Designing a minibinder for a GNAT family N-acetyltransferase

The site on this GNAT family N-acetyltransferase from Bacillales mixes small hydrocarbon patches with acidic side chains, amides and exposed backbone. A binder must cover the nonpolar surface while compensating the polar groups for the water they lose. Structures and outcomes here are computed rather than measured, so read every effect on binding as a prediction.

Target sequence: MIRQFEVNDIDAVQQMNAAEGWDNLVVRHEQTLAAWLNSESYVFIEDEQVVGCARAITDGHVSLYLCELITHRNYRGRGIAKALIEHIHQLYPTTRMELLATNDSKGYYGKSFRPFYGFRRTFGE

Starting binder, 82 residues: SRLEEIFKGLPLDAVIFTALLNQARKFAKRHVKQAGGDEEKARAALRELFPEQMKQARSKFKGKPKIVEAFREELLKVLAQQ

Here is the predicted structure of the unmutated complex.
């Protein structure tokens, strides 16, 4: 079952961030919570627990950027990530959905997303 | 202002307060859009949204009644603007 992210989901989300090695998000807890509250954020519930989560930002009309998409390690291979992607995109069907894949995830996304070039810059570079 | 006084020395609480209020504003707009111009449907959805958003604020700001009351006041303004 997919539902909107609520403030009490943040601990489960941060546990998944930590499992992915995203320690900056874990350390900056209030900033992470604010980001999840200010985004198109959803959780996948199974066995009465959060087993998947996704956060996207969008203008609602043209652009949608998928910032985080995580499936609990014990629940992978069950279509949870696909369900979260489709749920979010159906809310904003006129947008293009874009994301940054890792080397480990690019094979997964390449099946249904077209690749494109991206560049990243951190403040102060 | 009253919000500036309440959050004096509490910058992280002010960030989360604003984020929760922005989330409420987004949900309210979505409910109105989903109602497709049916005013009664929109009002019913907004009426149900109020206790849901207050539950989040009371959970996050447990033990901070001035912040919870300020959130209630701002949430009413957000819903009235729809």
């Amino acid at each position: 079952m997919i539902r909107q992210f609520e403030v009490n989901d943040i601990d489960a989300v941060q546990q998944m961030n930590a499992a992915e090695g995203w320690d900056n998000l874990v350390v900056r807890h209030e900033q992470t919570l604010a980001a999840w509250l200010n985004s198109e954020s959803y959780v996948f519930i199974e066995d009465e627990q959060v087993v998947g989560c996704a956060r996207a930002i969008t203008d609602g009309h043209v652009s949608l950027y998928l910032c985080e998409l995580i499936t609990h390690r014990n629940y992978r291979g069950r279509g949870i990530a696909k369900a979260l992607i489709e749920h979010i995109h159906q809310l904003y069907p006129t947008t293009r959905m874009e994301l940054l894949a890792t080397n480990d995830s690019k094979g997964y996304y390449g099946k249904s997303f077209r690749p494109f070039y991206g560049f990243r810059r951190t403040f102060g570079e | 202002s009253r919000l500036e006084e309440i959050f004096k020395g509490l910058p992280l609480d002010a960030v989360i307060f604003t984020a929760l209020l922005n989330q409420a504003r987004k949900f309210a707009k979505r409910h109105v859009k989903q109602a497709g111009g049916d005013e009664e449907k929109a009002r019913a959805a907004l009426r149900e949204l109020f206790p849901e958003q207050m539950k989040q604020a009371r959970s996050k700001f447990k033990g901070k009644p001035k912040i919870v009351e300020a959130f209630r006041e701002e949430l009413l303004k957000v819903l009235a603007q729809q």

The binder meets the target with its second and third helices. Every substitution is in the binder, and each round builds on the running best, initially the starting design.

Problem 1. Is the p.Ala19Lys variant predicted to be the better binder here?

Solution. No, it is predicted to be far worse. Ala19, in helix 2, rests against target Ala34 and Leu37, whereas the lysine variant cannot be placed reliably on the target. A long, charged side chain probably does not fit where a methyl group meets nonpolar surface. Alanine stays.

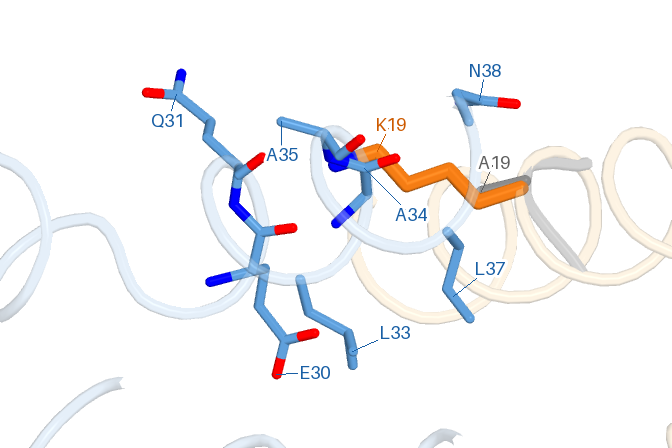
The p.Ala19Lys variant is laid onto the earlier pose near target Ala34, Leu37 and Asn38, with the old side chain gray, the new one orange and target residues blue. Here and below, any dashes link polar atoms that lie close in one sampled model; the description keeps to bonds found in a majority of the models.

Problem 2. Is the p.Gln56Val variant expected to bind less well than the running best?

Solution. Yes, far less well. Gln56, in helix 3, lies against target Glu6 and Val7 and hydrogen bonds to the Val7 backbone. With valine, no dependable binding arrangement emerges, perhaps because this short, branched side chain lacks both the reach and the amide. Glutamine stays.

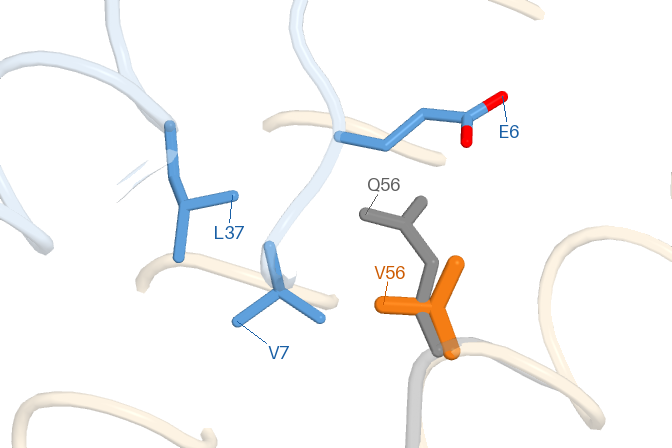
The p.Gln56Val variant is laid onto the earlier pose beside target Glu6, Val7 and Leu37.

Problem 3. Compared with the running best, does the p.Leu12Asn version have improved predicted binding?

Solution. Yes, it has improved. Leu12, in helix 2, touches target Glu30, and asparagine keeps that contact while adding a hydrogen bond. An amide is likely a better neighbor for a carboxylate than a hydrocarbon is. Asn12 is carried forward.

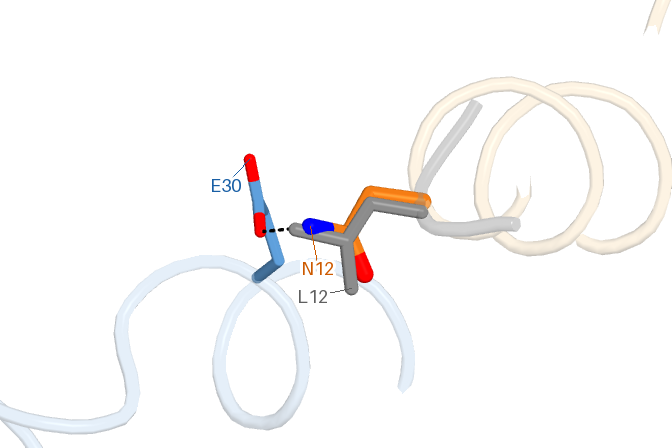
The p.Leu12Asn substitution is shown beside target Glu30.

Problem 4. Is modelled complex formation favored or disfavored by p.Val15Leu?

Solution. Strongly favored. Val15, in helix 2, only grazes target Ala34, while leucine settles against it. The extra carbon apparently closes a gap between nonpolar surfaces, and leucine also tends to suit helices better than valine. Leu15 joins the running best.

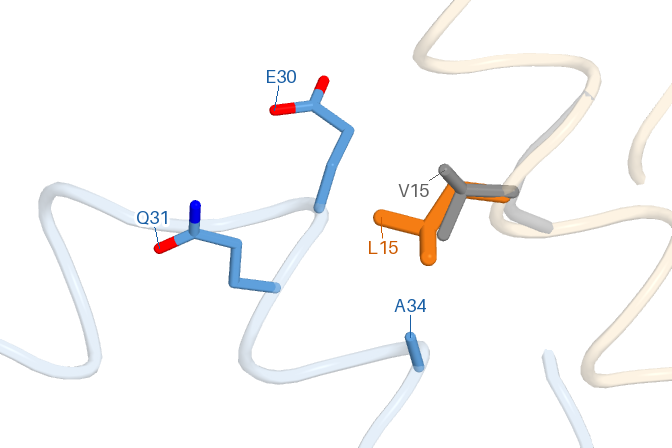
The p.Val15Leu substitution is shown with target Glu30, Gln31 and Ala34.

Problem 5. Does p.Ala19Pro improve predicted binding, or is it a liability?

Solution. It is a severe liability. Proline keeps alanine's contacts with target Ala34 and Leu37 and adds Asn38, but binder Leu15 shifts from target Ala34 to Glu30. Proline lacks the backbone NH that a helix uses for hydrogen bonding, so it may distort helix 2. Ala19 remains.

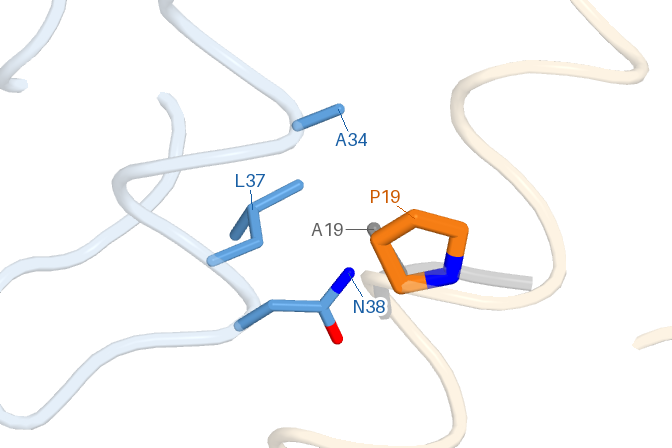
The p.Ala19Pro substitution is shown with target Ala34, Leu37 and Asn38.

Problem 6. Is the p.Gln23Val variant predicted to be the better binder?

Solution. No, it is predicted to be much worse. Gln23, in helix 2, hydrogen bonds to the backbone of target Phe5, which a valine side chain cannot do. The binder adopts a different pose, with Val23 against target Asp23, suggesting that the lost bond helps set its orientation. Gln23 is retained.

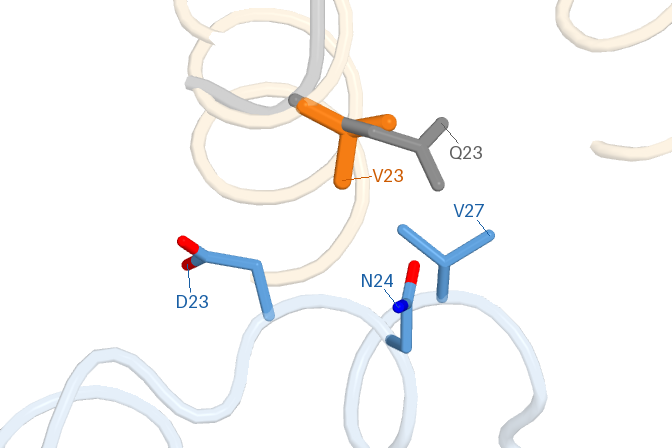
For p.Gln23Val, the old binder is laid onto the new pose near target Asp23, Asn24 and Val27.

Problem 7. Is the p.Lys26Arg variant expected to bind less well than the running best?

Solution. No, it is expected to bind better. Lys26, in helix 2, forms a salt bridge with target Glu40 and a hydrogen bond to the Ser39 backbone. Arginine preserves both, also bonds to the backbone of target Leu37 and Asn38, and leans on Asn38. Its broad guanidinium group seems well suited to serving several acceptors at once. Arg26 is carried forward.

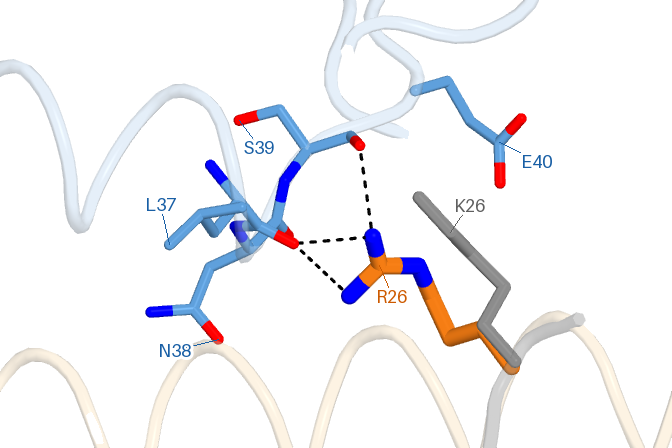
The p.Lys26Arg substitution is shown with target Leu37, Asn38, Ser39 and Glu40.

Problem 8. Compared with the running best, does the p.Leu15Ile version have improved computed binding?

Solution. No, it has declined. In the running best, Leu15 contacts target Glu30 and Ala34, but isoleucine merely brushes Ala34. Like valine, it branches next to the backbone, so shape appears to matter more than carbon count. Leucine stays.

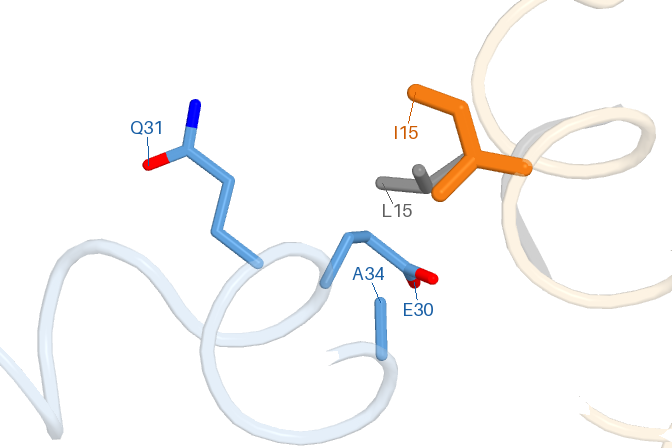
The p.Leu15Ile substitution is shown with target Glu30, Gln31 and Ala34.

Problem 9. Is modelled complex formation favored or disfavored by p.Thr18Lys?

Solution. Neither; it is essentially unaffected. At this helix 2 position, neither threonine nor lysine makes a lasting contact with the target, which probably explains why the added length and charge are tolerated. The running best keeps Thr18.

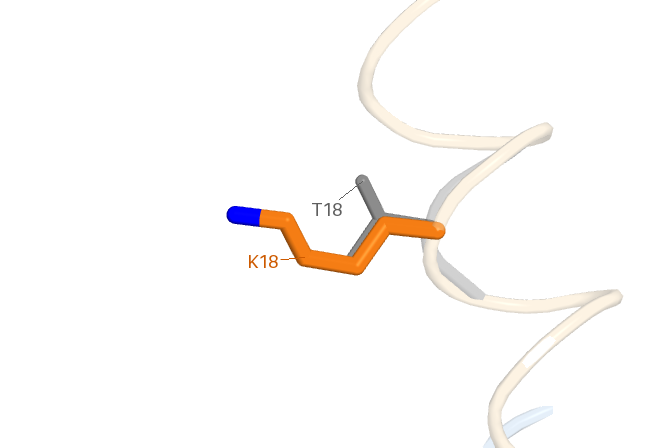
The p.Thr18Lys substitution is shown with no target residue near enough to draw.

Problem 10. Does p.Phe27His improve predicted binding, or is it a liability?

Solution. Neither; it is about neutral. Phe27, in helix 2, lies against target Gln4, and histidine does the same while adding a hydrogen bond to it. That bond may only repay the cost of taking polar groups out of water. Phe27 stays in this round.

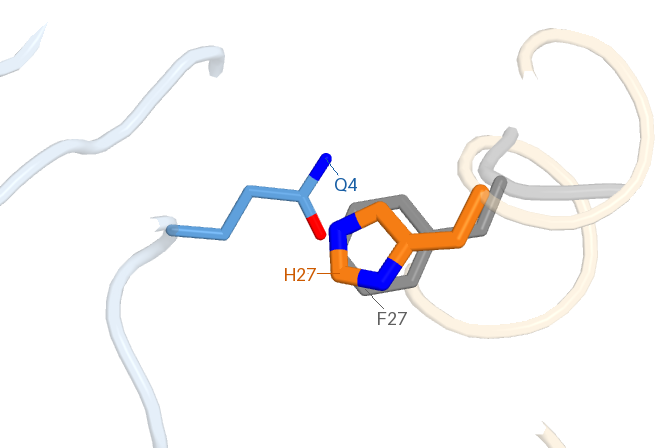
The p.Phe27His substitution is shown beside target Gln4.

Problem 11. Is the p.Gln56Met variant predicted to be the better binder?

Solution. No, it is predicted to be worse. Methionine still covers target Glu6 and Val7 but gives up glutamine's bond to the Val7 backbone, and binder Lys60 also loses touch with Val7. Since the two side chains are similar in size, the amide itself probably contributes. Gln56 remains.

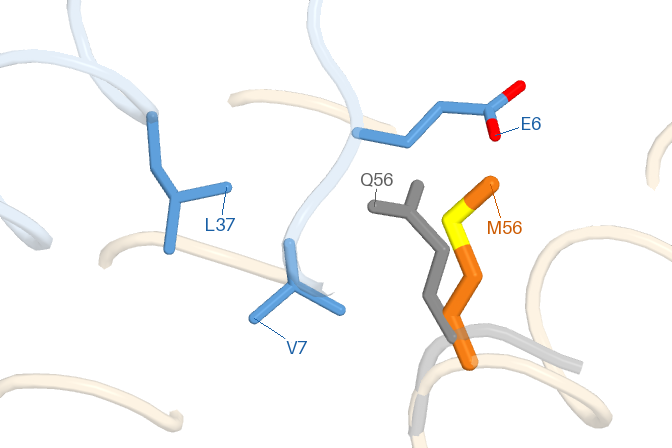
The p.Gln56Met substitution is shown with target Glu6, Val7 and Leu37.

Problem 12. Is the p.Lys60Tyr variant expected to bind less well than the running best?

Solution. No, it is expected to bind better. Lys60, in helix 3, touches target Val7 and forms a salt bridge with Glu30. Tyrosine gives up the bridge and sits against target Val7 and Leu33. Covering this nonpolar patch with a ring is apparently worth more than the ion pair. Tyr60 is carried forward.

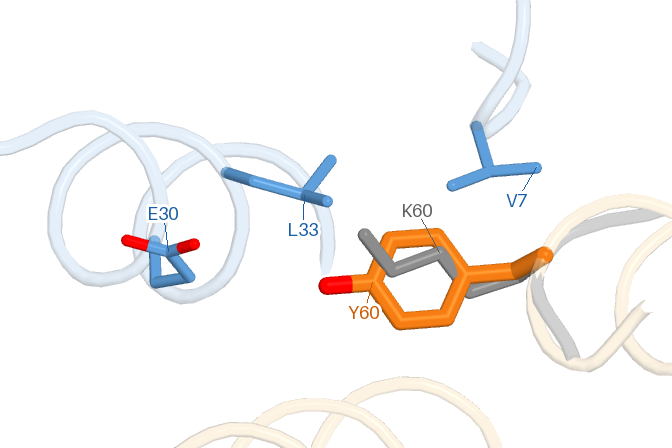
The p.Lys60Tyr substitution is shown with target Val7, Glu30 and Leu33.

Problem 13. Compared with the running best, does the p.Phe27Trp/p.Glu52Arg version have improved predicted binding?

Solution. Yes, it has improved. Trp27 rests on target Gln4, as phenylalanine does. In helix 3, Glu52 has no persistent target partner, whereas Arg52 forms a salt bridge with target Glu6. The larger ring, the complementary charge or both could help, but this round cannot separate them. Both substitutions are kept.

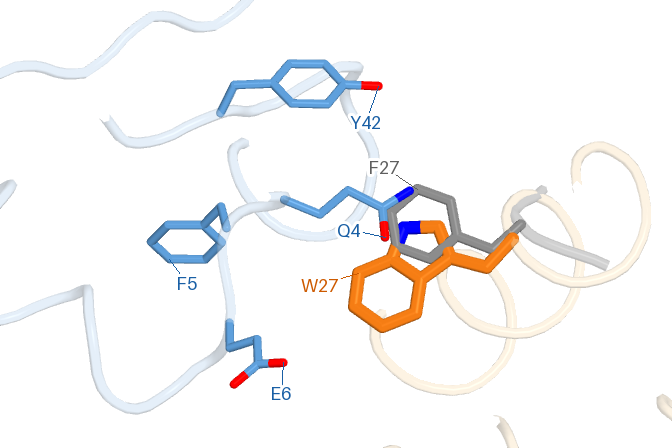
The p.Phe27Trp substitution is shown with target Gln4, Phe5, Glu6 and Tyr42.

Problem 14. Is modelled complex formation favored or disfavored by p.Tyr60Met?

Solution. Disfavored. Tyrosine spans target Val7 and Leu33, while methionine reaches only Leu33. Being nonpolar seems insufficient, as a slender, flexible chain covers this patch less fully than a broad ring. Tyr60 stays.

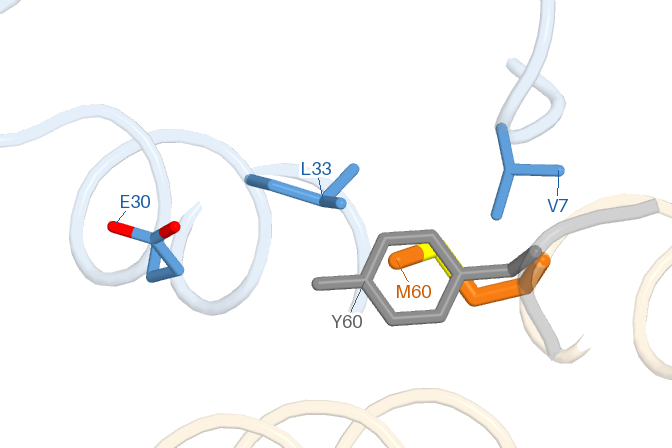
The p.Tyr60Met substitution is shown with target Val7, Glu30 and Leu33.

Problem 15. Does p.Trp27Gln improve predicted binding, or is it a liability?

Solution. Neither; it is roughly neutral. Glutamine keeps tryptophan's contact with target Gln4 and adds a hydrogen bond to it, while binder Arg52 loses its salt bridge to target Glu6. The gain and loss may cancel, or both may be minor, so the credit for round 13 remains unsettled. Trp27 is retained.

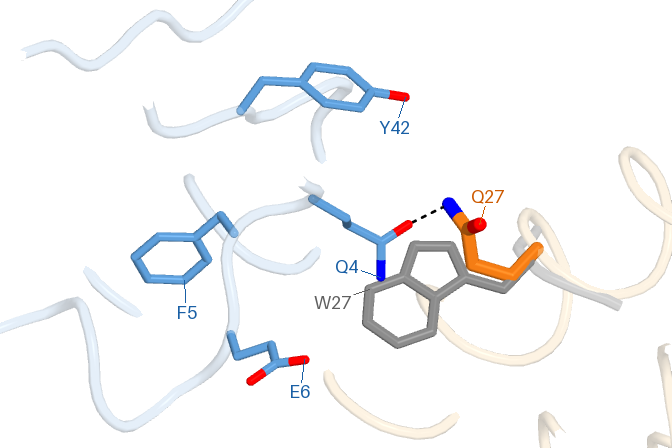
The p.Trp27Gln substitution is shown with target Gln4, Phe5, Glu6 and Tyr42.

Problem 16. Is the p.Gln56Tyr variant predicted to be the better binder?

Solution. No, it is predicted to be far worse. Tyrosine touches target Glu6, Val7 and Asn8 and hydrogen bonds to Glu6, but glutamine's bond to the Val7 backbone disappears. So do the salt bridge from binder Arg52 to target Glu6 and the hydrogen bond from binder Ser59 to target Asn8. The bulky ring probably disturbs its neighbors. Gln56 stays.

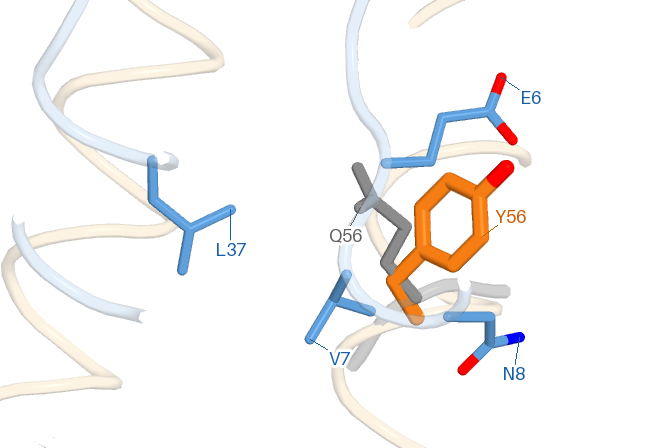
The p.Gln56Tyr substitution is shown with target Glu6, Val7, Asn8 and Leu37.

The best design overall carries p.Leu12Asn/p.Val15Leu/p.Lys26Arg/p.Phe27Trp/p.Glu52Arg/p.Lys60Tyr. It is predicted to bind far better than the start, and its interface is modelled with confidence.

Final sequence: SRLEEIFKGLPNDALIFTALLNQARRWAKRHVKQAGGDEEKARAALRELFPRQMKQARSYFKGKPKIVEAFREELLKVLAQQ

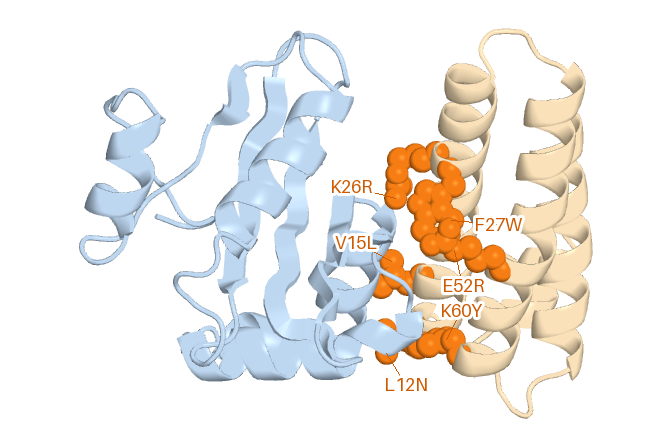
The whole final complex shows the target in pale blue, the binder in pale orange and side chains that differ from the start as orange spheres.

The predictions favor a binder that fits the target's nonpolar patches closely and hydrogen bonds to the backbone around them. For packing, they favor binder Leu15 against target Ala34, a small Ala19 against target Ala34 and Leu37, and an aromatic Tyr60 across target Val7 and Leu33. For backbone bonds, they favor glutamines at binder positions 23 and 56, reaching target Phe5 and Val7, and arginine at 26, which also pairs with target Glu40. Asparagine is preferred to leucine at binder position 12, although its hydrogen bond to target Glu30 is absent from the final model.

Binder Ile16, Leu20, Asn22, Arg30 and Ser59 also line the interface but are untested. Binder positions 18 and 27 tolerate the changes tried, and Arg52 is supported only as part of a pair. The predictions argue against lysine or proline at binder position 19, branching next to the backbone at 15, lysine or methionine in place of the ring at 60, and trading away the amide at 23 or 56.